The target is an OmpA-like domain-containing protein from Flavobacteriaceae.

Target sequence: MIQVTQGDDLAKVFKIENIYFDFDKSNIRYDASVQLAKILEVMQEYPKMKIDVRSHTDSRGSDSYNMALSDRRVKSTIKWLIANGVSADRLTGRGYGESQLTNHCSNGVDCSKEEHQANRRSEFIIVSME

Starting minibinder sequence: SIDYDSMSEAELRKTLAERIREMMKAGPNMAKFIREVEANPRVEKIAGEVAKPVDNEEAEEESQ

A model of the two together, with the target as the first chain:
């Protein structure tokens, strides 16, 4: 049984896969579009739902570089959703760069590519259902 | 709607590559196109193949 509440990551609740970008790119790839279409479908099922879109990088690169990259990725994601029918007032978001790592893999730590990949993620946090 | 089932694999690859390129540029019909593709497993498989970038260097593994 799926419960949908404020504060949940809608992608995790509905088992929607992470979206990925090419290195140093913020354009929405076709595979990311497939996942975003599922996000859109959920937002159509809950027509008053508003979400906060968040993008995160791994720690490889400077903080300022990663902040800017993740911010561009959020903007591209929001633009895609608007273009496909989501009202702009239902969407907010910003990049987080490497400020919210999921593991110990900060700058200078020798980590596997899988550990770095775990940090490269987007989140779709429900901020309102009403 | 397009009759994908009547196309050879070569025709389908060409048609889907063109459609994906158009939808990626245009924007507002991408979700509708994806739902159309997902309705047909053969089409979905080939769409994923033609849309996949070819990387020499595993660019996704580099710092971001």
């Amino acid at each position: 049984m799926i419960q949908v509440t404020q504060g949940d990551d809608l992608a995790k609740v509905f088992k929607i896969e992470n979206i990925y970008f090419d290195f140093d790119k913020s354009n929405i790839r076709y595979d990311a579009s497939v996942q975003l279409a599922k996000i859109l479908e959920v937002m159509q099922e809950y027509p008053k739902m508003k979400i906060d879109v968040r993008s995160h990088t791994d720690s490889r690169g400077s903080d300022s570089y990663n902040m800017a990259l993740s911010d561009r990725r959020v903007k591209s994601t929001i633009k895609w959703l608007i273009a496909n029918g989501v009202s702009a007032d239902r969407l907010t978001g910003r990049g987080y760069g490497e400020s919210q790592l999921t593991n110990h893999c900060s700058n200078g730590v020798d980590c596997s590519k899988e550990e770095h990949q775990a940090n490269r993620r987007s989140e779709f946090i429900i901020v309102s259902m009403e | 709607s397009i009759d994908y089932d009547s196309m050879s694999e070569a025709e389908l690859r060409k048609t889907l590559a063109e459609r994906i390129r158009e939808m990626m540029k245009a924007g507002p019909n991408m979700a509708k196109f994806i739902r159309e593709v997902e309705a047909n497993p053969r089409v979905e498989k080939i769409a994923g193949e033609v849309a996949k970038p070819v990387d020499n260097e595993e660019a996704e593994e580099e710092s971001q």

All structures and binding outcomes here are computed, not measured.

The first design combines M24V, A59V and S63K and is predicted to bind on par with the starting binder, which remains the baseline. V24 keeps methionine's contact with target Y30 but loses target R29, while V59 only grazes the target. K63 gives up serine's hydrogen bonds to the backbone of target R60 and G61, and the pose shifts. These tail contacts therefore appear dispensable.

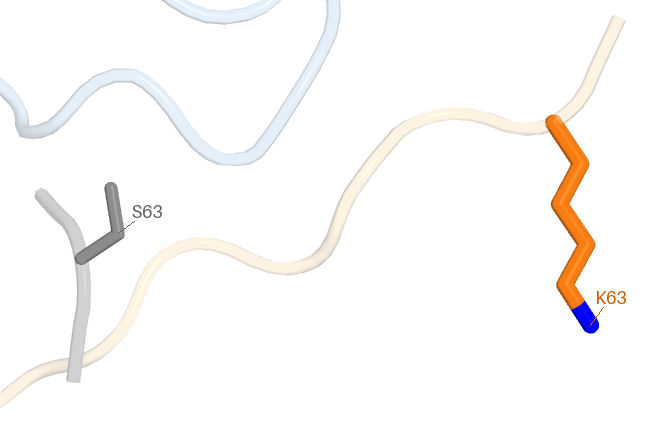
S63K, with the old binder laid onto the new pose and no target residue close enough to draw; close-ups show old side chains in gray, new ones in orange and target residues in blue. Only one of the repeated predictions is pictured each time, with dashes for its possible hydrogen bonds; the description keeps to bonds found in a majority of the models.

With N29F, A47G and A51Y swapped in, the binder is predicted to be weaker, and the substitutions are dropped. No reliable complex emerges. In the baseline, A51 rests against target Y30, so a tyrosine may not fit there, although the other substitutions could also contribute.

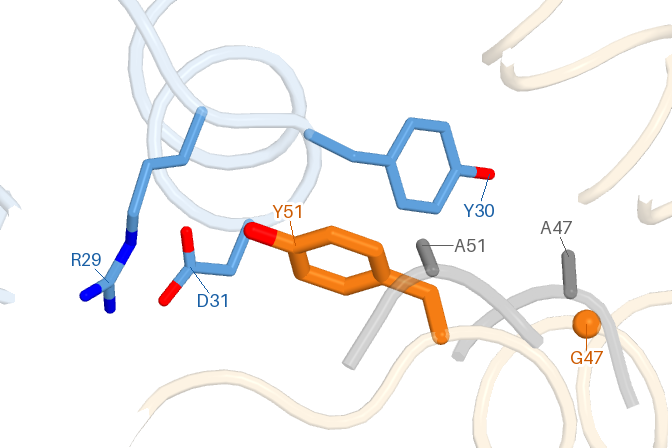
A51Y and A47G near target R29, Y30 and D31.

In the R35K, E38D design, predicted recognition of the target is intact, and the baseline stands. K35 loses arginine's hydrogen bond to target Q44, and the shorter D38 loses a faint contact with target V34 and K38. Neither interaction of the binder's second helix seems essential.

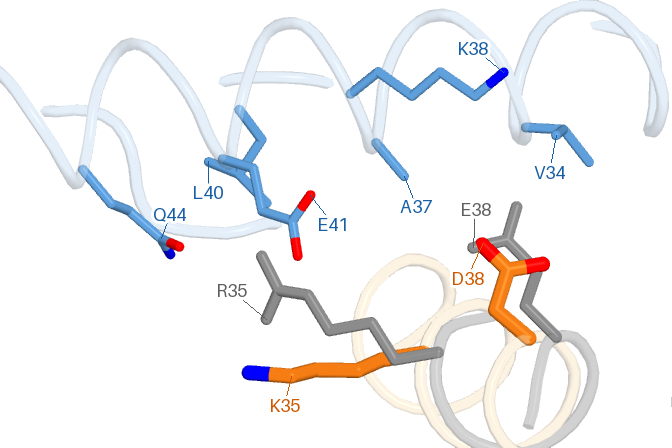
R35K and E38D near target V34, K38, E41 and Q44.

For P28A with A51G, computed binding increases, making this the baseline. Loop position 28 brushes target A83 and N84 as before, while G51 touches target Y30 more lightly than alanine did. Removing the methyl group may give that ring room, but the two substitutions are not tested separately.

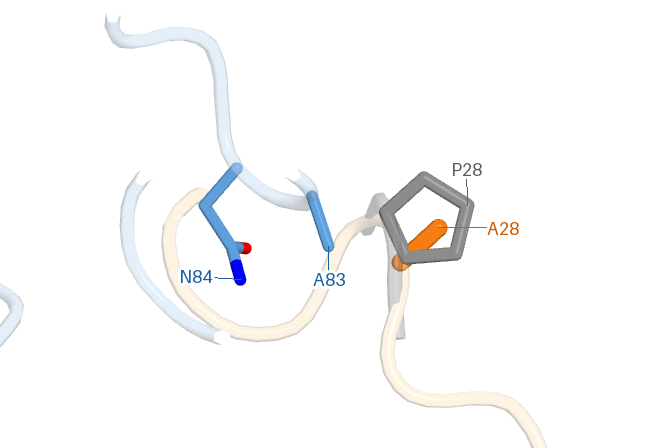
P28A beside target A83 and N84.

With K52A, modelled engagement of the target intensifies, and the substitution is kept. Neither lysine nor alanine at this third-helix position makes lasting contact with the target, so the interface does not explain the gain.

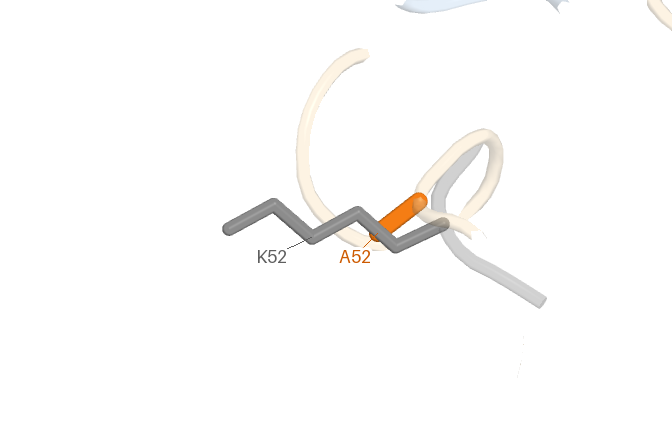
K52A, with no target residue close enough to draw.

The S63D, Q64N design is expected to bind about as well as the baseline and is not adopted. D63 skims the same target residues as serine, including F23 and R60. The shorter N64 trades glutamine's packing against target F23 for scattered light contacts, again suggesting a tolerant tail.

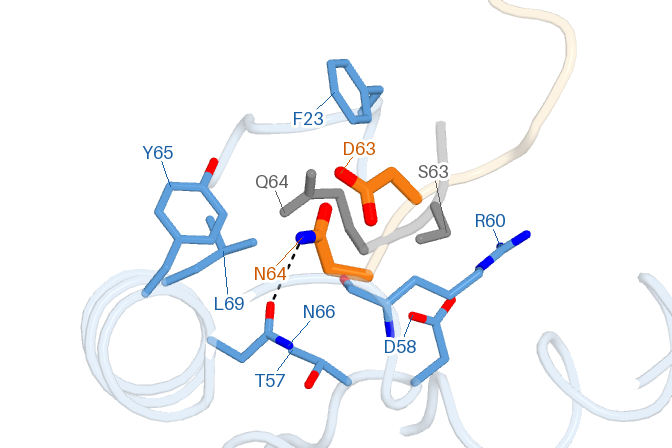
Q64N and S63D near target F23, T57, D58, R60 and Y65.

Introducing N29G and E38Q gives a binder predicted to be stronger, which becomes the baseline. G29 stays at the margin of target A83 and N84, and Q38 retains slight contact with target V34 but not K38. Binder M30 gains packing against target S33. Glycine may let the preceding loop seat the second helix better, though its effect is not isolated.

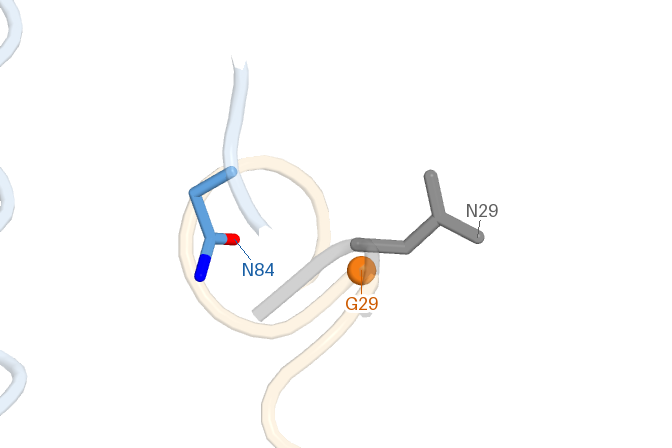
N29G beside target N84.

With A28S, predicted recognition is essentially unchanged, and alanine stays. Both residues only graze target A83 and N84, and the added hydroxyl finds no hydrogen-bond partner on the target.

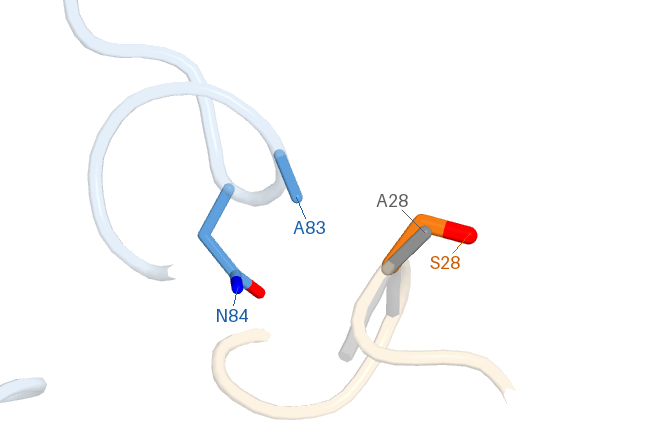
A28S beside target A83 and N84.

For M23N, M24F and G48L together, computed binding decreases, and the baseline is retained. Position 23 remains off the interface, and L48 lightly meets target Y30 and V34. F24 lies against target N27, abandoning methionine's contacts with target R29 and Y30. That loss may matter, as may placing asparagine, a poor helix former, in the first helix.

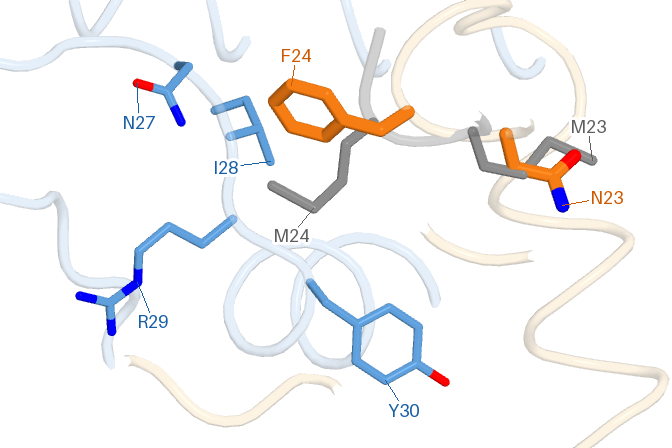
M24F and M23N near target N27, I28, R29 and Y30.

With A39K, P53E and E62H, engagement is predicted to strengthen, and all three are carried forward. K39 makes no persistent contact, E53 loses proline's packing against target R29, and H62 leaves target F23 to hydrogen-bond with target K25. The pose shifts, and binder D55 now forms a salt bridge with target R29 and a hydrogen bond to the backbone of target Y30. This new polar anchor plausibly outweighs the lost packing, but no single substitution can be credited.

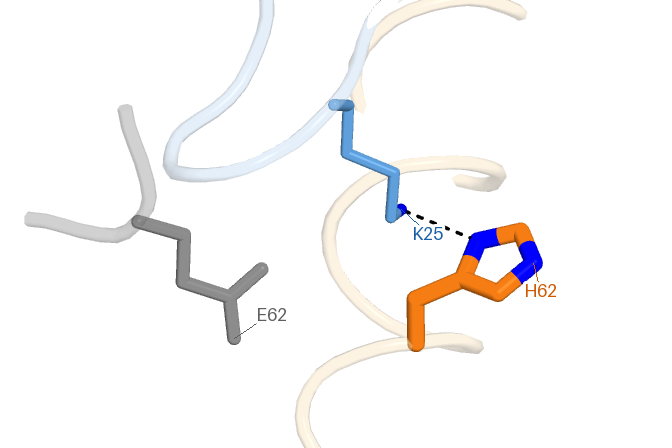
E62H beside target K25, with the old binder laid onto the new pose.

The F33R, D55E design is predicted to bind far more loosely than the baseline and is discarded. R33 loses phenylalanine's light contact with target Y30. E55 still touches target R29 but lacks aspartate's salt bridge and its hydrogen bonds to the backbone of target Y30 and D31. Binder M30 also loses target Y30. The extra methylene probably misplaces the carboxylate, although putting a charge at position 33 may share the blame.

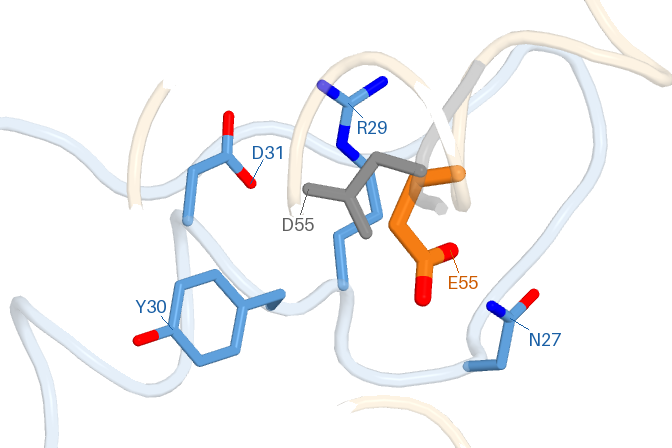
D55E near target N27, R29, Y30 and D31.

Swapping in A59E leaves predicted binding about level, so the baseline holds. Alanine only brushes target D22, whereas glutamate forms a salt bridge with target R29 while pressing against the negatively charged D22. The attraction and repulsion may cancel.

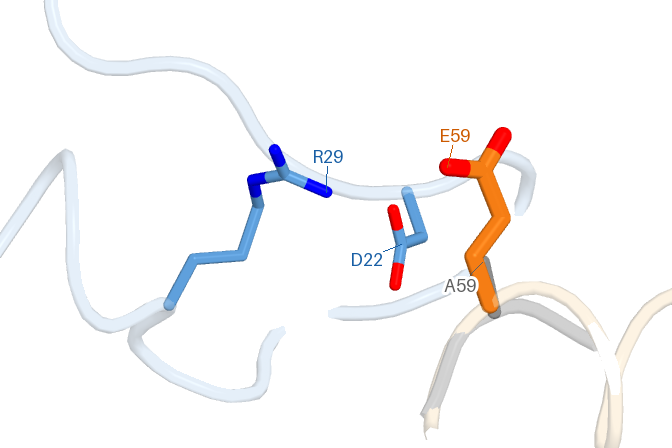
A59E near target D22 and R29.

In the A31T, H62Y design, predicted recognition is much poorer, and neither substitution is kept. T31 contacts target A37, L40, W80 and N84, but alanine's backbone hydrogen bond to N84 disappears, and binder I34 loses target S33. Y62 gives up target K25 and merely grazes F23. The branched threonine may displace the second helix, though the loss at position 62 could also count.

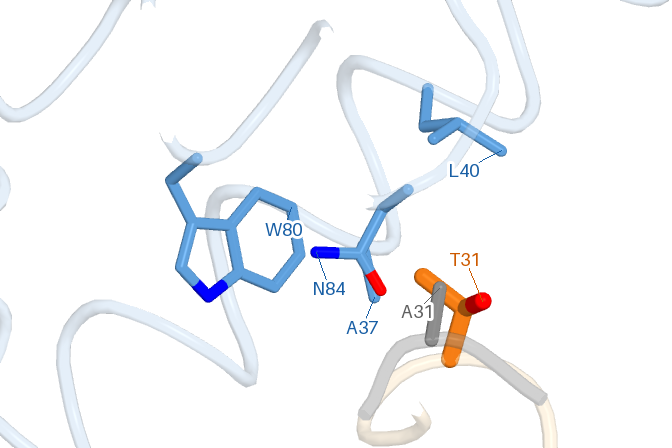
A31T among target A37, L40, W80 and N84.

For G51L alone, computed binding falls sharply, and glycine stays. The complex can no longer be modelled reliably. Glycine sits just beside target Y30, so leucine probably has no room. This agrees with the earlier decline of the design containing A51Y.

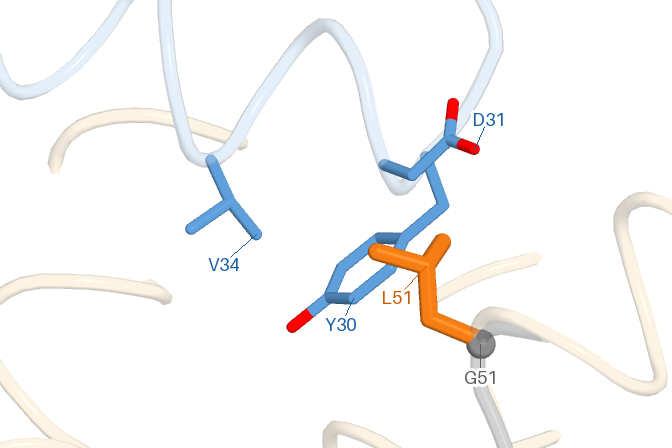
G51L near target Y30, D31 and V34, with the variant laid onto the earlier design's pose.

With M24F, G48L and N56R, modelled engagement increases, and the design becomes the baseline. F24 lies against target R29 and Y30, where methionine in this pose reaches only R29. L48 lightly touches target Y30 and V34, and R56 makes no stable contact. Binder F33 and I34 gain packing against target Y30, and binder A31 against target W80, suggesting a more complete hydrophobic interface. M24F and G48L also appear in the weaker design containing M23N, so their value seems to depend on the pose or the accompanying substitutions.

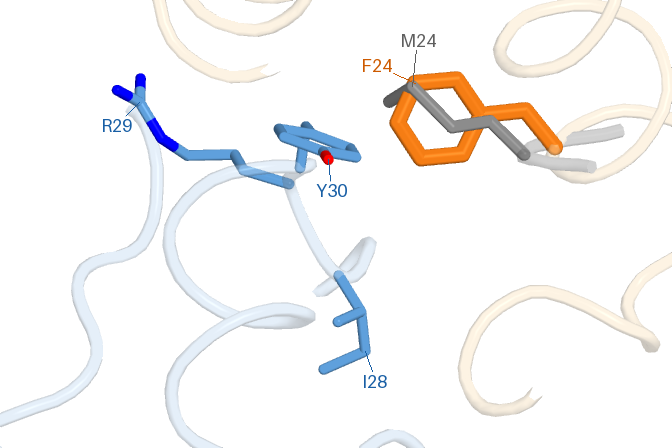
M24F near target I28, R29 and Y30.

The R35T, G51I design is expected to bind much more weakly than the baseline and is rejected. It yields no dependable pose. Threonine is probably too short for arginine's hydrogen bond to target Q44, but the R35K design tolerates losing that bond. Crowding of target Y30 by isoleucine is the likelier cause, as with leucine.

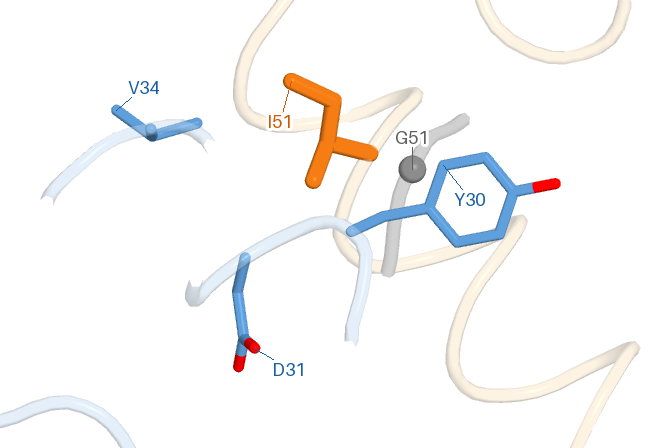
G51I near target Y30, D31 and V34.

The best design overall is thus the one that adds M24F, G48L and N56R to the earlier P28A, A51G, K52A, N29G, E38Q, A39K, P53E and E62H. It is predicted to bind far better than the starting binder, with a confidently modelled interface.

Final sequence: SIDYDSMSEAELRKTLAERIREMFKAGAGMAKFIREVQKNPRVEKIALEVGAEVDREEAEEHSQ

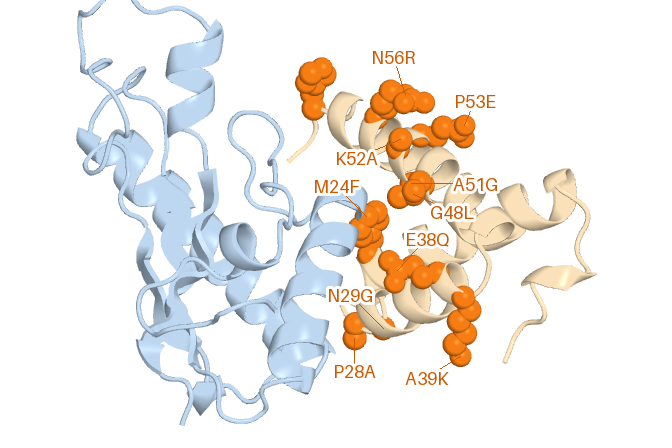
The final complex, with the target in pale blue, the binder in pale orange and side chains that differ from the start as orange spheres.

The predictions favor a binder that surrounds target Y30 with hydrophobic side chains, here I20, F24, M30, F33 and I34, while leaving room at position 51, where glycine serves best among the designs tried. Along the second helix, binder I34 covers target S33, V34 and A37. Binder M30 and a small A31 lie against target W80 and form backbone hydrogen bonds to target N84. A short acidic side chain, binder D55, pairs with target R29 and the backbone of Y30 and D31, despite D31's like charge. The hydrogen bond from binder R35 to target Q44 and the contacts of tail positions 63 and 64 appear optional.

The predictions most clearly disfavor bulk at binder position 51. From combined substitutions only, they also argue against arginine at 33, glutamate at 55, threonine at 31 and tyrosine at 62. An added acid that reaches target R29 brings no predicted gain when it also sits beside target D22.